User: The target is a DUF3347 domain-containing protein from Saprospirales.

Target sequence: MKLQIIVLFLALAFLQACNSGTKTDHATEMANHTDVELNTPEEVKAEKAATPDAFDASFADGITATVYQYYLKLQMALVNSDADDAKSAAGNLAEAIGDDKPALRDLAREVAEADDLEGVRARFAELTTGLEPLFTDGITDGVIYKQYCPMAFDGAGGNWFSDVSDIRNPYYGDKMLKCGKVVAEIK

Starting minibinder: SEEKAEEMLAKILQLALDYAQFIKDSDVSEEEKAKQYAFAFEIIQKHLAELAEYVLEEMAKEALQ

Predicted structure:
């Protein structure tokens, strides 16, 4: 009883402060009133210019190298908040996997078939987890950086792979481009 | 239940501490840290709102008994 009353008072006071004084810089989970809907051309151009044509990692298998290249295109499309480019890259990634790994192909297809940017990002996180053994087992030279942001997906956290150590967050794009850290190097 | 509300609160507090530590340890500018603190705060506000809704529902059930 006392704990429920204390929790209720703290939560109500917190909600009233949110309603009365802080609405001008608004990105609340309840209202979904965020800057996420404001994708400016400058943001898109800057991040697309960072997409590499080449990467250091080498693989024993050419199919894995092709999957990784499409993965990087998919990842950078999400950094740029471009759901259409992300879905196209995911479709190509699914085709590259083919029938040998149907669970991974299905994950990539789910990204390509998602309805909106939030759905694409959620499926991308699942695809990333599924691809880790493929990249870990397949790499023969160079490095892949495993990166992490704890605030992705309402605080559940999210991983991704990158060809560079610099942080470019695919779950938030420009909203929190620099949210992340390198948690592992795949060599 | 009261146990569930306590578990929800403990989780929220743990998230807040984890986010604060992550941002503090980040190798980014103070301006970027401030942006990340504000966003982390909004995540925590969402969780607190969920907890408040849960507690209000439990209180309503007790009033009907």
């Amino acid at each position: 009883m006392k704990l429920q009353i204390i929790v209720l008072f703290l939560a109500l006071a917190f909600l009233q402060a949110c309603n009365s004084g802080t609405k001008t810089d608004h990105a609340t989970e309840m209202a979904n009133h965020t800057d996420v809907e404001l994708n400016t051309p400058e943001e898109v151009k800057a991040e697309k210019a960072a997409t590499p044509d080449a990467f250091d990692a080498s693989f024993a298998d050419g199919i894995t190298a092709t999957v990784y290249q499409y993965y990087l295109k998919l990842q950078m499309a999400l950094v740029n908040s471009d759901a259409d480019d992300a879905k196209s890259a995911a479709g190509n990634l699914a085709e590259a996997i083919g029938d040998d790994k149907p669970a991974l192909r299905d994950l990539a297809r789910e990204v390509a078939e998602a309805d909106d940017l939030e759905g694409v990002r959620a499926r991308f996180a699942e695809l990333t987890t599924g691809l880790e053994p493929l990249f870990t087992d397949g790499i023969t030279d160079g490095v892949i950086y495993k990166q992490y942001c704890p605030m992705a997906f309402d605080g559940a956290g999210g991983n991704w792979f990158s060809d560079v150590s610099d942080i470019r967050n695919p779950y938030y794009g420009d909203k929190m481009l620099k949210c992340g850290k390198v948690v592992a190097e795949i060599k | 239940s009261e146990e569930k509300a306590e578990e929800m609160l403990a989780k929220i507090l743990q998230l807040a501490l984890d986010y604060a530590q992550f941002i503090k340890d980040s190798d980014v500018s103070e301006e970027e840290k401030a942006k990340q603190y504000a966003f982390a705060f909004e995540i925590i506000q969402k969780h607190l709102a969920e907890l408040a809704e849960y507690v209000l529902e439990e209180m309503a059930k007790e009033a009907l008994q």

All structures and binding outcomes here are computed predictions, not measurements.

What does E32K/Q45Y/L56F do?

Model: Binder Glu32 rests against target Lys178, Gln45 against target Phe14 and Cys18, and Leu56 against target Leu8. The variant is a large predicted loss. It cannot be placed reliably on the target, so contacts offer no explanation.

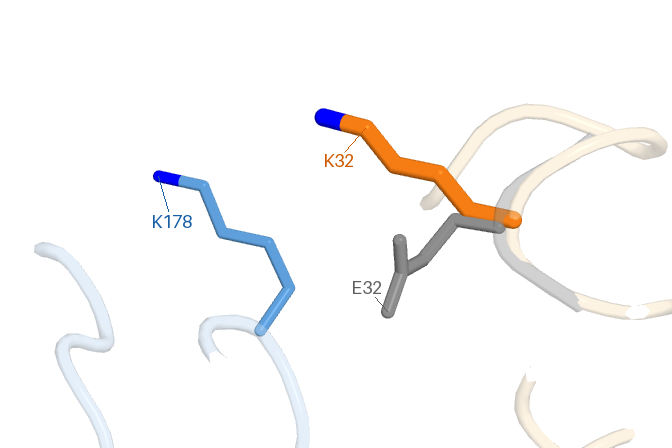
E32K is shown near target Lys178, with the old side chain gray, the new one orange and the target blue. Throughout, dashed lines are the polar contacts of just the one model drawn; the text goes by what most predictions agree on, which may be fewer bonds.

User: What about Y19D/E42K/L51F?

Model: Binder Tyr19 covers target Pro150 and Met151 and hydrogen-bonds to the target's Gly155 backbone. Glu42 grazes target Ala27, and Leu51 meets target Val7. Predicted binding is about unchanged, so the starting design stays. Of the new residues, only Asp19 keeps even faint contact, but a shift brings binder Leu15 onto target Gly155, perhaps compensating.

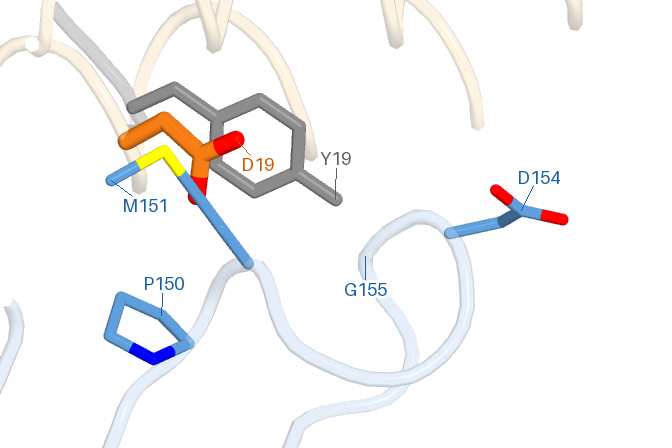
Y19D is shown with target Pro150, Met151 and Gly155.

User: And F22Y/V28E/E53R?

Model: Binder Phe22 lies against target Pro150, Gly180 and Lys181, Val28 brushes target Lys178, and Glu53 has no stable partner. This variant scores below the start. Tyr22 moves toward target Met151 and Met176 and hydrogen-bonds to the target backbone at Lys178 and Cys179. Its hydroxyl may favor the shifted arrangement, which separates binder Ile23 from target Met151.

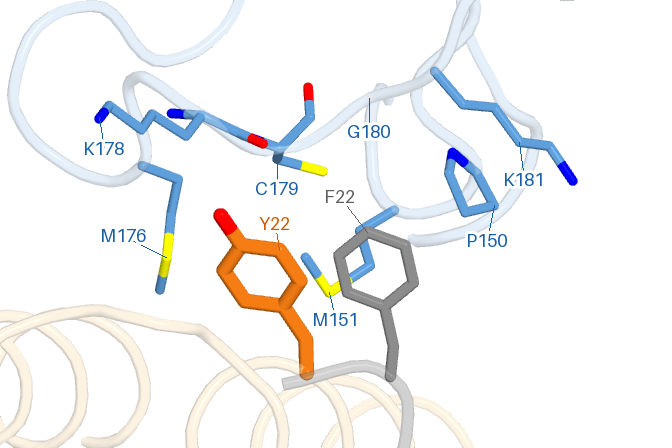
F22Y is shown with target Pro150, Met151, Lys178 and Cys179.

User: How does L48Y/E58Q fare?

Model: Binder Leu48 touches target Phe14, while Glu58 skims target Gln4. Predicted affinity is similar, and neither change is kept. Tyr48 meets target Ala11 instead, and the binder's first helix slips off target Met1 and Leu3, suggesting that this end tolerates some rearrangement.

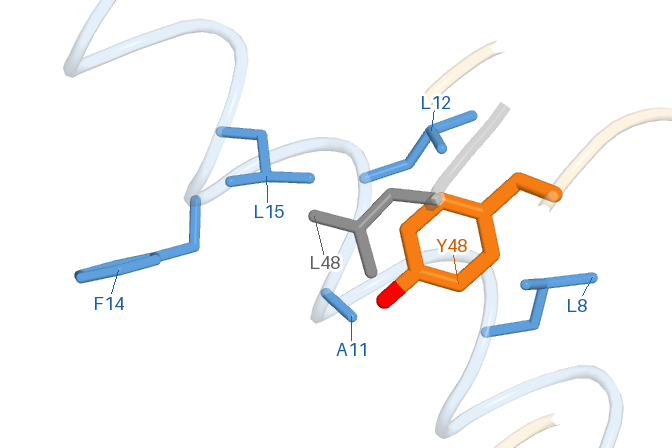
L48Y is shown with target Ala11 and Phe14.

User: What happens with Q36V/Q45Y?

Model: Binder Gln36 hydrogen-bonds to the target's Lys178 backbone and touches its Cys179; Gln45 meets target Phe14 and Cys18. The pair is predicted to diminish binding sharply, with no dependable bound arrangement. Valine's side chain cannot hydrogen-bond, and both variants containing Q45Y fare badly, but neither change is tested alone.

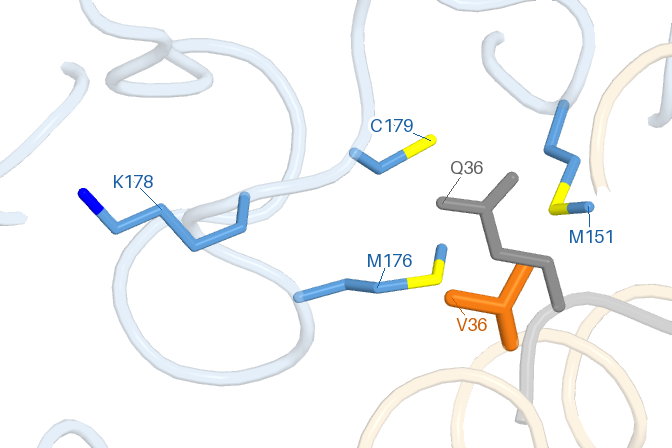
Q36V is shown with target Lys178 and Cys179.

User: What about Y19N/V55D?

Model: Binder Tyr19 contacts target Pro150, Met151 and Gly155, and Val55 contacts target Gln4 and Leu8. The variant is a predicted gain and becomes the best design so far. Asn19 touches target Met151, Asp55 reaches target Met1, and binder Leu15 settles on target Gly155. Several other contacts disappear as the binder shifts, so the reason for the gain is unclear.

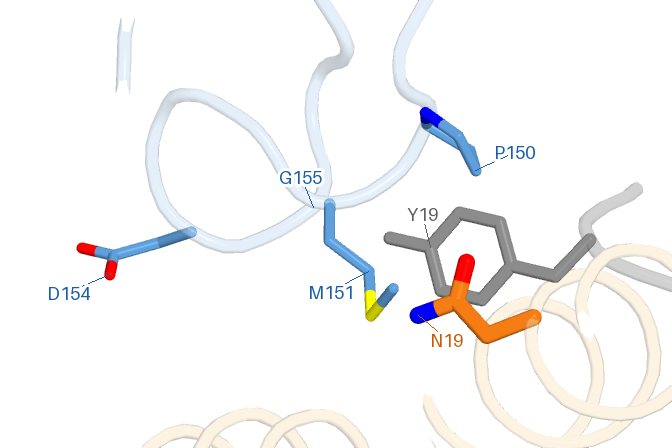
Y19N is shown with target Pro150, Met151 and Gly155.

User: From there, what does F22T/L48Y/A52T do?

Model: Binder Phe22 sits against target Pro150, Gly180 and Lys181, Leu48 now just grazes target Leu12, and Ala52 has no lasting contact. Predicted affinity is far lower, and no reliable complex emerges. Threonine may be too small to replace the ring, though the other changes could contribute.

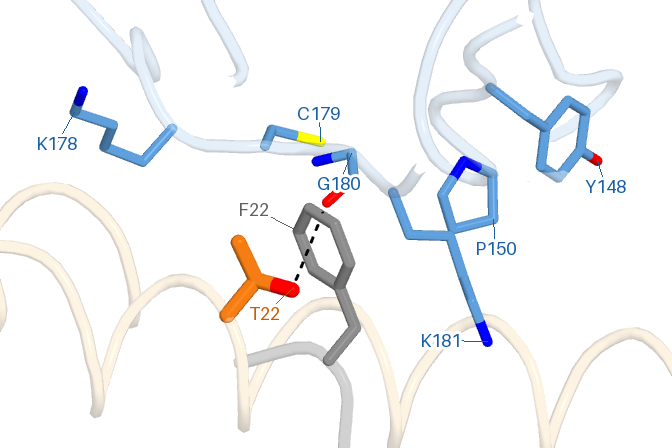
F22T is shown with target Pro150, Gly180 and Lys181.

User: And F22K/I23K/D55V?

Model: Binder Phe22 occupies that same site, Ile23 touches target Met151, and Asp55 touches target Met1. The variant scores far below the best design so far. Its placement is uncertain, but burying two positive charges against a largely nonpolar patch is probably costly.

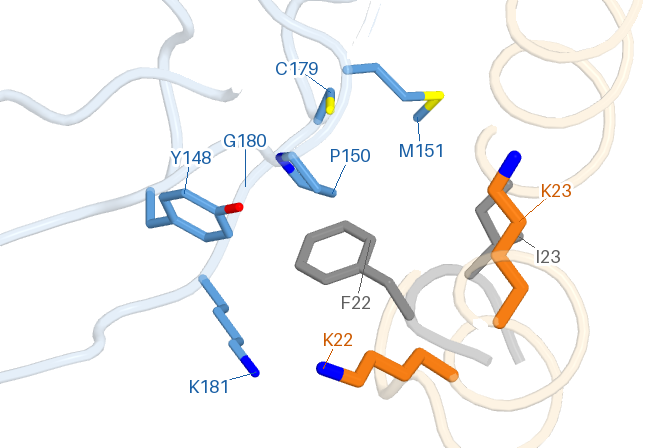
F22K/I23K is shown with target Pro150, Met151 and Lys181.

User: How does A5Q/I43Y compare?

Model: Binder Ala5 has no regular partner, while Ile43 lies against target Met151 and Asp154. This variant is predicted to bind more weakly. Gln5 brushes target Leu3, and Tyr43 adds target Gly155, but binder Gln36 loses its hydrogen bond and binder Lys46 its packing against target Asp154. The larger ring may push the helix out of position.

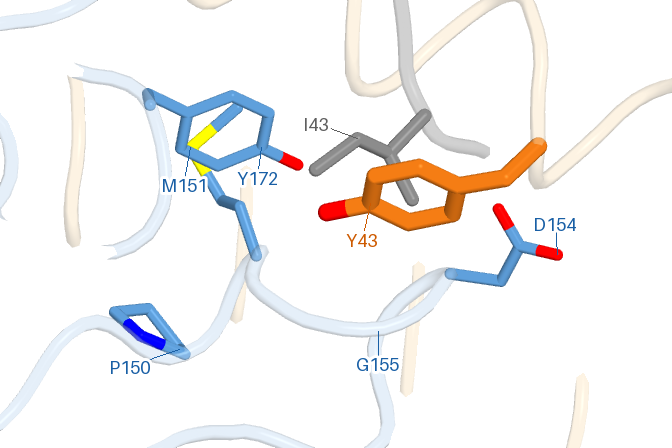
I43Y is shown with target Met151, Asp154 and Gly155.

User: What comes of F22H/L51M/E58M?

Model: Binder Phe22 contacts target Pro150, Gly180 and Lys181, Leu51 currently lacks a steady partner, and Glu58 touches target Met1. The result is a large predicted loss, without a trustworthy pose. Histidine is aromatic but smaller and more polar than phenylalanine, which may matter here, although the methionines cannot be ruled out.

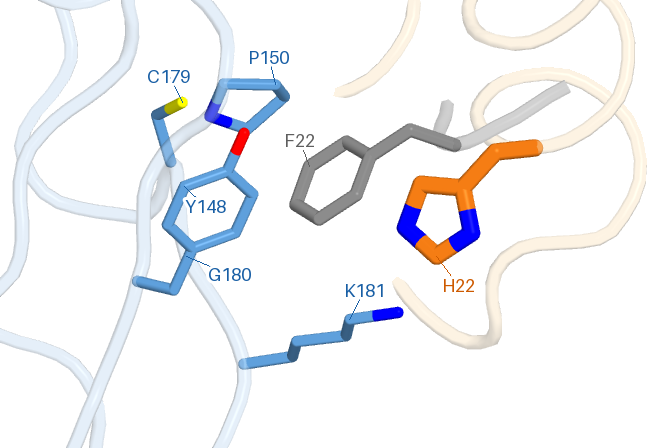
F22H is shown with target Pro150, Gly180 and Lys181.

User: What about N19L/L48F/D55V?

Model: Binder Asn19 touches target Met151, Leu48 skims target Leu12, and Asp55 meets target Met1. These changes are predicted to boost binding, and all are carried forward. Leu19 covers target Pro150 and Met151, Phe48 meets target Phe14, and the restored Val55 lies against target Gln4 and Val7. Binder Glu2 and Glu6 also regain the target's N-terminus, though binder Gln36 loses its hydrogen bond. Better nonpolar packing plausibly explains the gain, but no single change can take the credit.

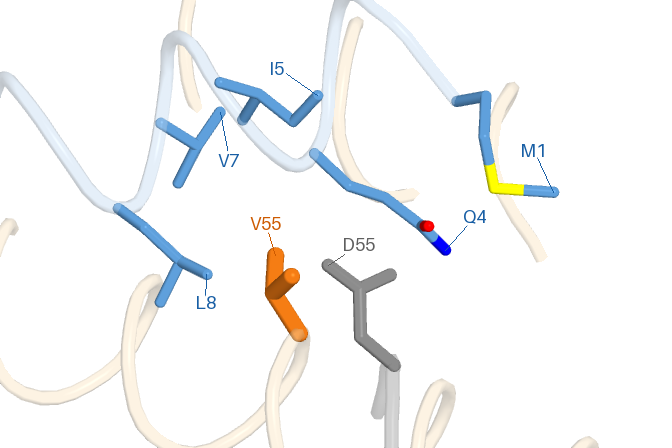
D55V is shown with target Met1, Gln4 and Val7.

User: And A34Q/I44L/F48L?

Model: Binder Ala34 makes no consistent contact, while Ile44 and Phe48 both touch target Phe14. The variant scores about level with the best design so far, which stays. Leu44 only grazes target Phe14, but Leu48 keeps that contact, so a ring at binder position 48 seems optional.

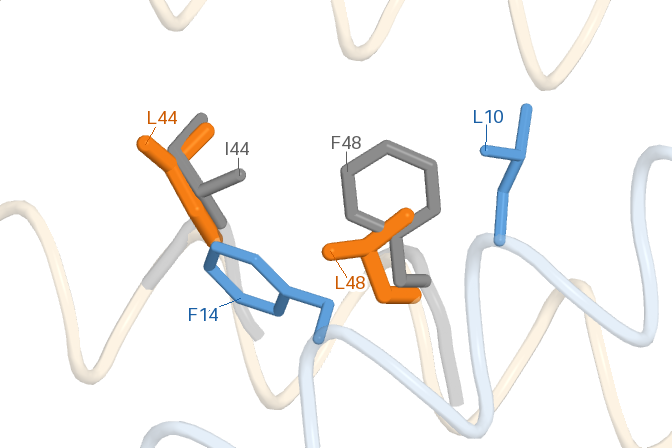
I44L/F48L is shown with target Leu10 and Phe14.

User: What does K4E/L19H/E42G do?

Model: Binder Lys4 has no stable partner, Leu19 covers target Pro150 and Met151, and Glu42 forms a salt bridge with target Lys23. Predicted affinity is lower. His19 keeps both contacts and adds a hydrogen bond to the target's Pro150 backbone, but the salt bridge goes, as does binder Lys35's hydrogen bond to target Lys175. Those losses, or glycine loosening the helix, may outweigh the new bond.

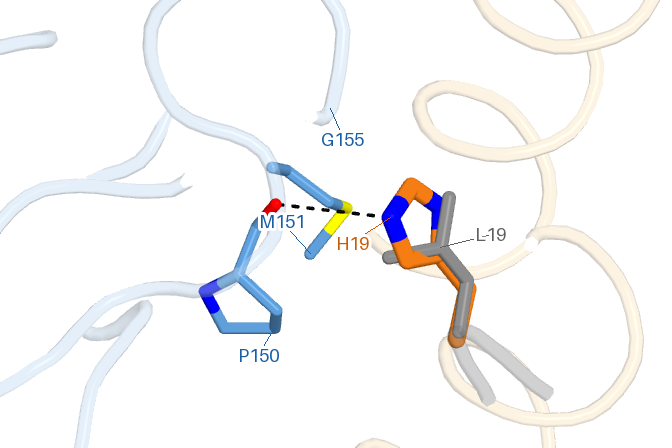
L19H is shown with target Pro150, Met151 and Gly155.

User: How about I43F/H47G?

Model: Binder Ile43 contacts target Met151 and Asp154, and His47 hydrogen-bonds to that aspartate's backbone. The variant is predicted to bind far more weakly. Phe43 retains both partners, but Gly47 loses the bond, and binder Ile23 leaves target Met151. Crowding by the ring, the missing bond and a more flexible helix could each contribute.

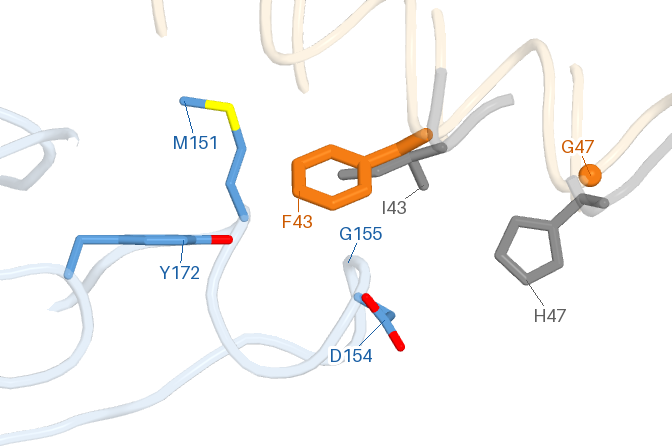
I43F/H47G is shown with target Met151 and Asp154.

User: What happens with I23A/Q36G/L56M?

Model: Binder Ile23 touches target Met151, Gln36 now rests on target Met151, Met176 and Cys179, and Leu56 meets target Leu8. A large predicted loss follows, with no credible placement. Trimming two side chains around target Met151 probably removes useful packing.

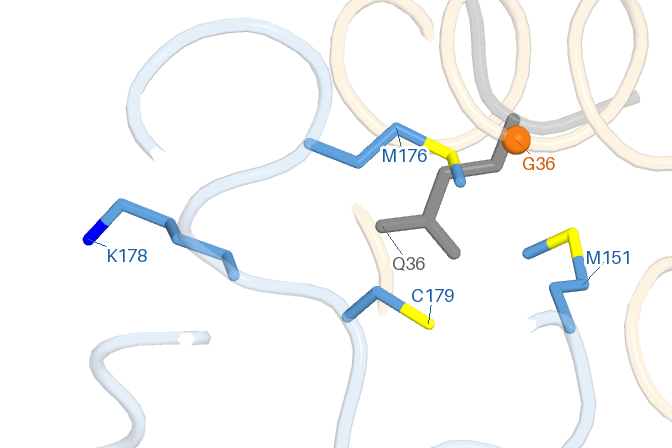
Q36G is shown with target Met151, Met176 and Cys179.

User: And L19W/F39V?

Model: Binder Leu19 lies on target Pro150 and Met151, and Phe39 on target Tyr172 and Met176. Predicted binding holds roughly steady, and the changes are not adopted. Both replacements keep those partners, with Trp19 adding target Gly155 and Val39 adding target Lys175. Contacts gained and lost elsewhere may balance out.

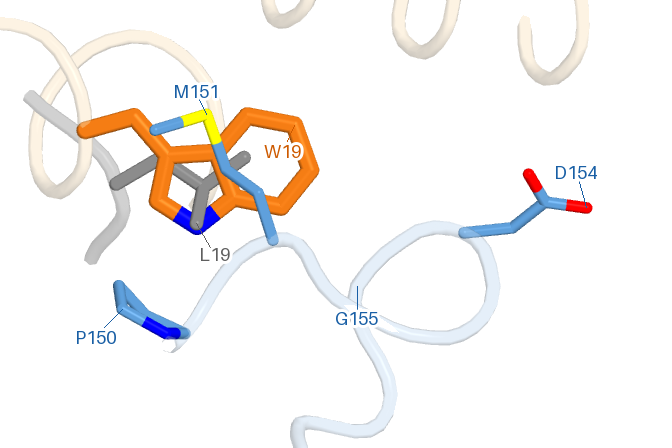
L19W is shown with target Pro150, Met151 and Gly155.

User: How does F22I/A40G/L51F fare?

Model: Binder Phe22 contacts target Pro150, Cys179, Gly180 and Lys181, Ala40 brushes target Met151, and Leu51 meets target Val7. The variant scores far below the best design so far. Gly40 and Phe51 keep their predecessors' contacts, but Ile22 reaches only target Pro150 and Cys179. A branched side chain may not span the site as a flat ring does, and glycine may also weaken the helix.

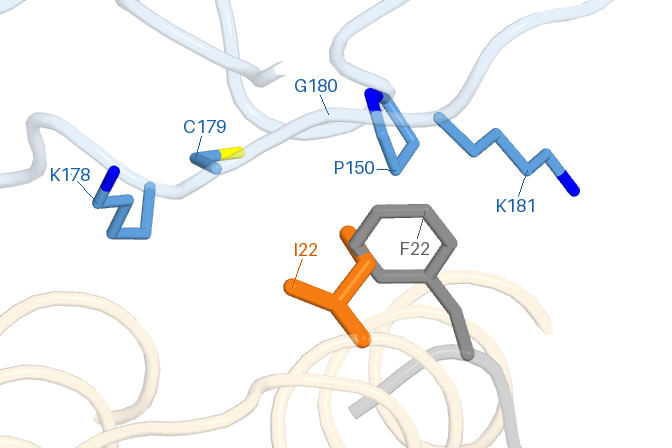
F22I is shown with target Pro150, Cys179, Gly180 and Lys181.

User: What about E6K/Q36M?

Model: Binder Glu6 touches target Leu3, and Gln36 touches target Met151, Met176 and Cys179. Predicted affinity is essentially the same, so neither change is kept. Lys6 still meets target Leu3, and Met36 retains target Met176 and Cys179, suggesting that reach matters more than charge or polarity at these positions.

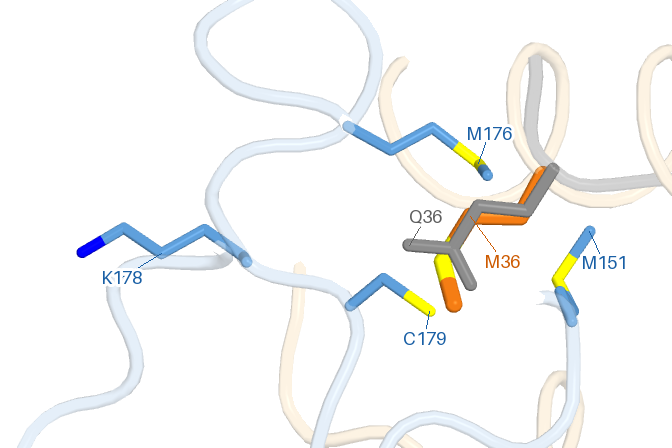
Q36M is shown with target Met151, Met176 and Cys179.

User: Which design is best overall, and what does this target want?

Model: The best comes from N19L/L48F/D55V. It differs from the start only by Y19L/L48F and is predicted to bind far more tightly.

Final sequence: SEEKAEEMLAKILQLALDLAQFIKDSDVSEEEKAKQYAFAFEIIQKHFAELAEYVLEEMAKEALQ

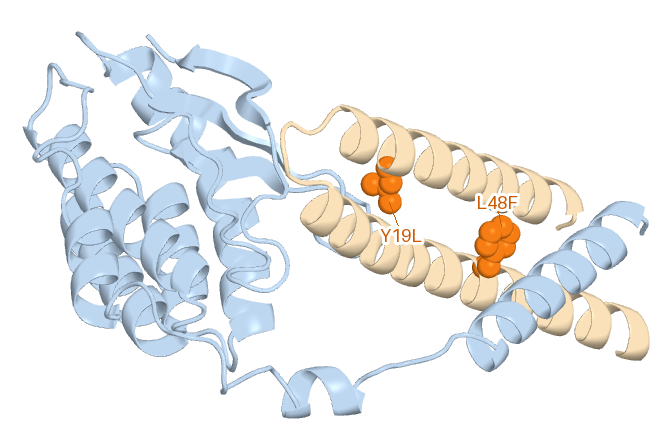
The final complex is shown with the target pale blue, the binder pale orange and the side chains of Y19L/L48F as orange spheres.

The predictions favor a binder that covers two target regions, though the grouped changes make each position's role an inference.

Against the target's N-terminal helix, they favor nonpolar side chains: binder Phe41, Ile44 and either phenylalanine or leucine at 48 around target Phe14, with binder Leu51, Val55, Leu56 and Met59 along target Val7 and Leu8.

At the target's loops, they favor binder Phe22 against target Pro150 and Cys179 through Lys181, and binder Ile23 and Ile43 around target Met151. Binder position 36 suits a long side chain such as glutamine or methionine, while positions 19 and 39 accept nonpolar residues of different sizes. Polar contacts complete the interface, with binder Lys46 and His47 at target Asp154 and binder Glu42 at target Lys23.

The predictions disfavor variants that replace binder Phe22, put a ring at 43 or 45, shrink or charge 23, shorten 36, or introduce glycine into the second helix.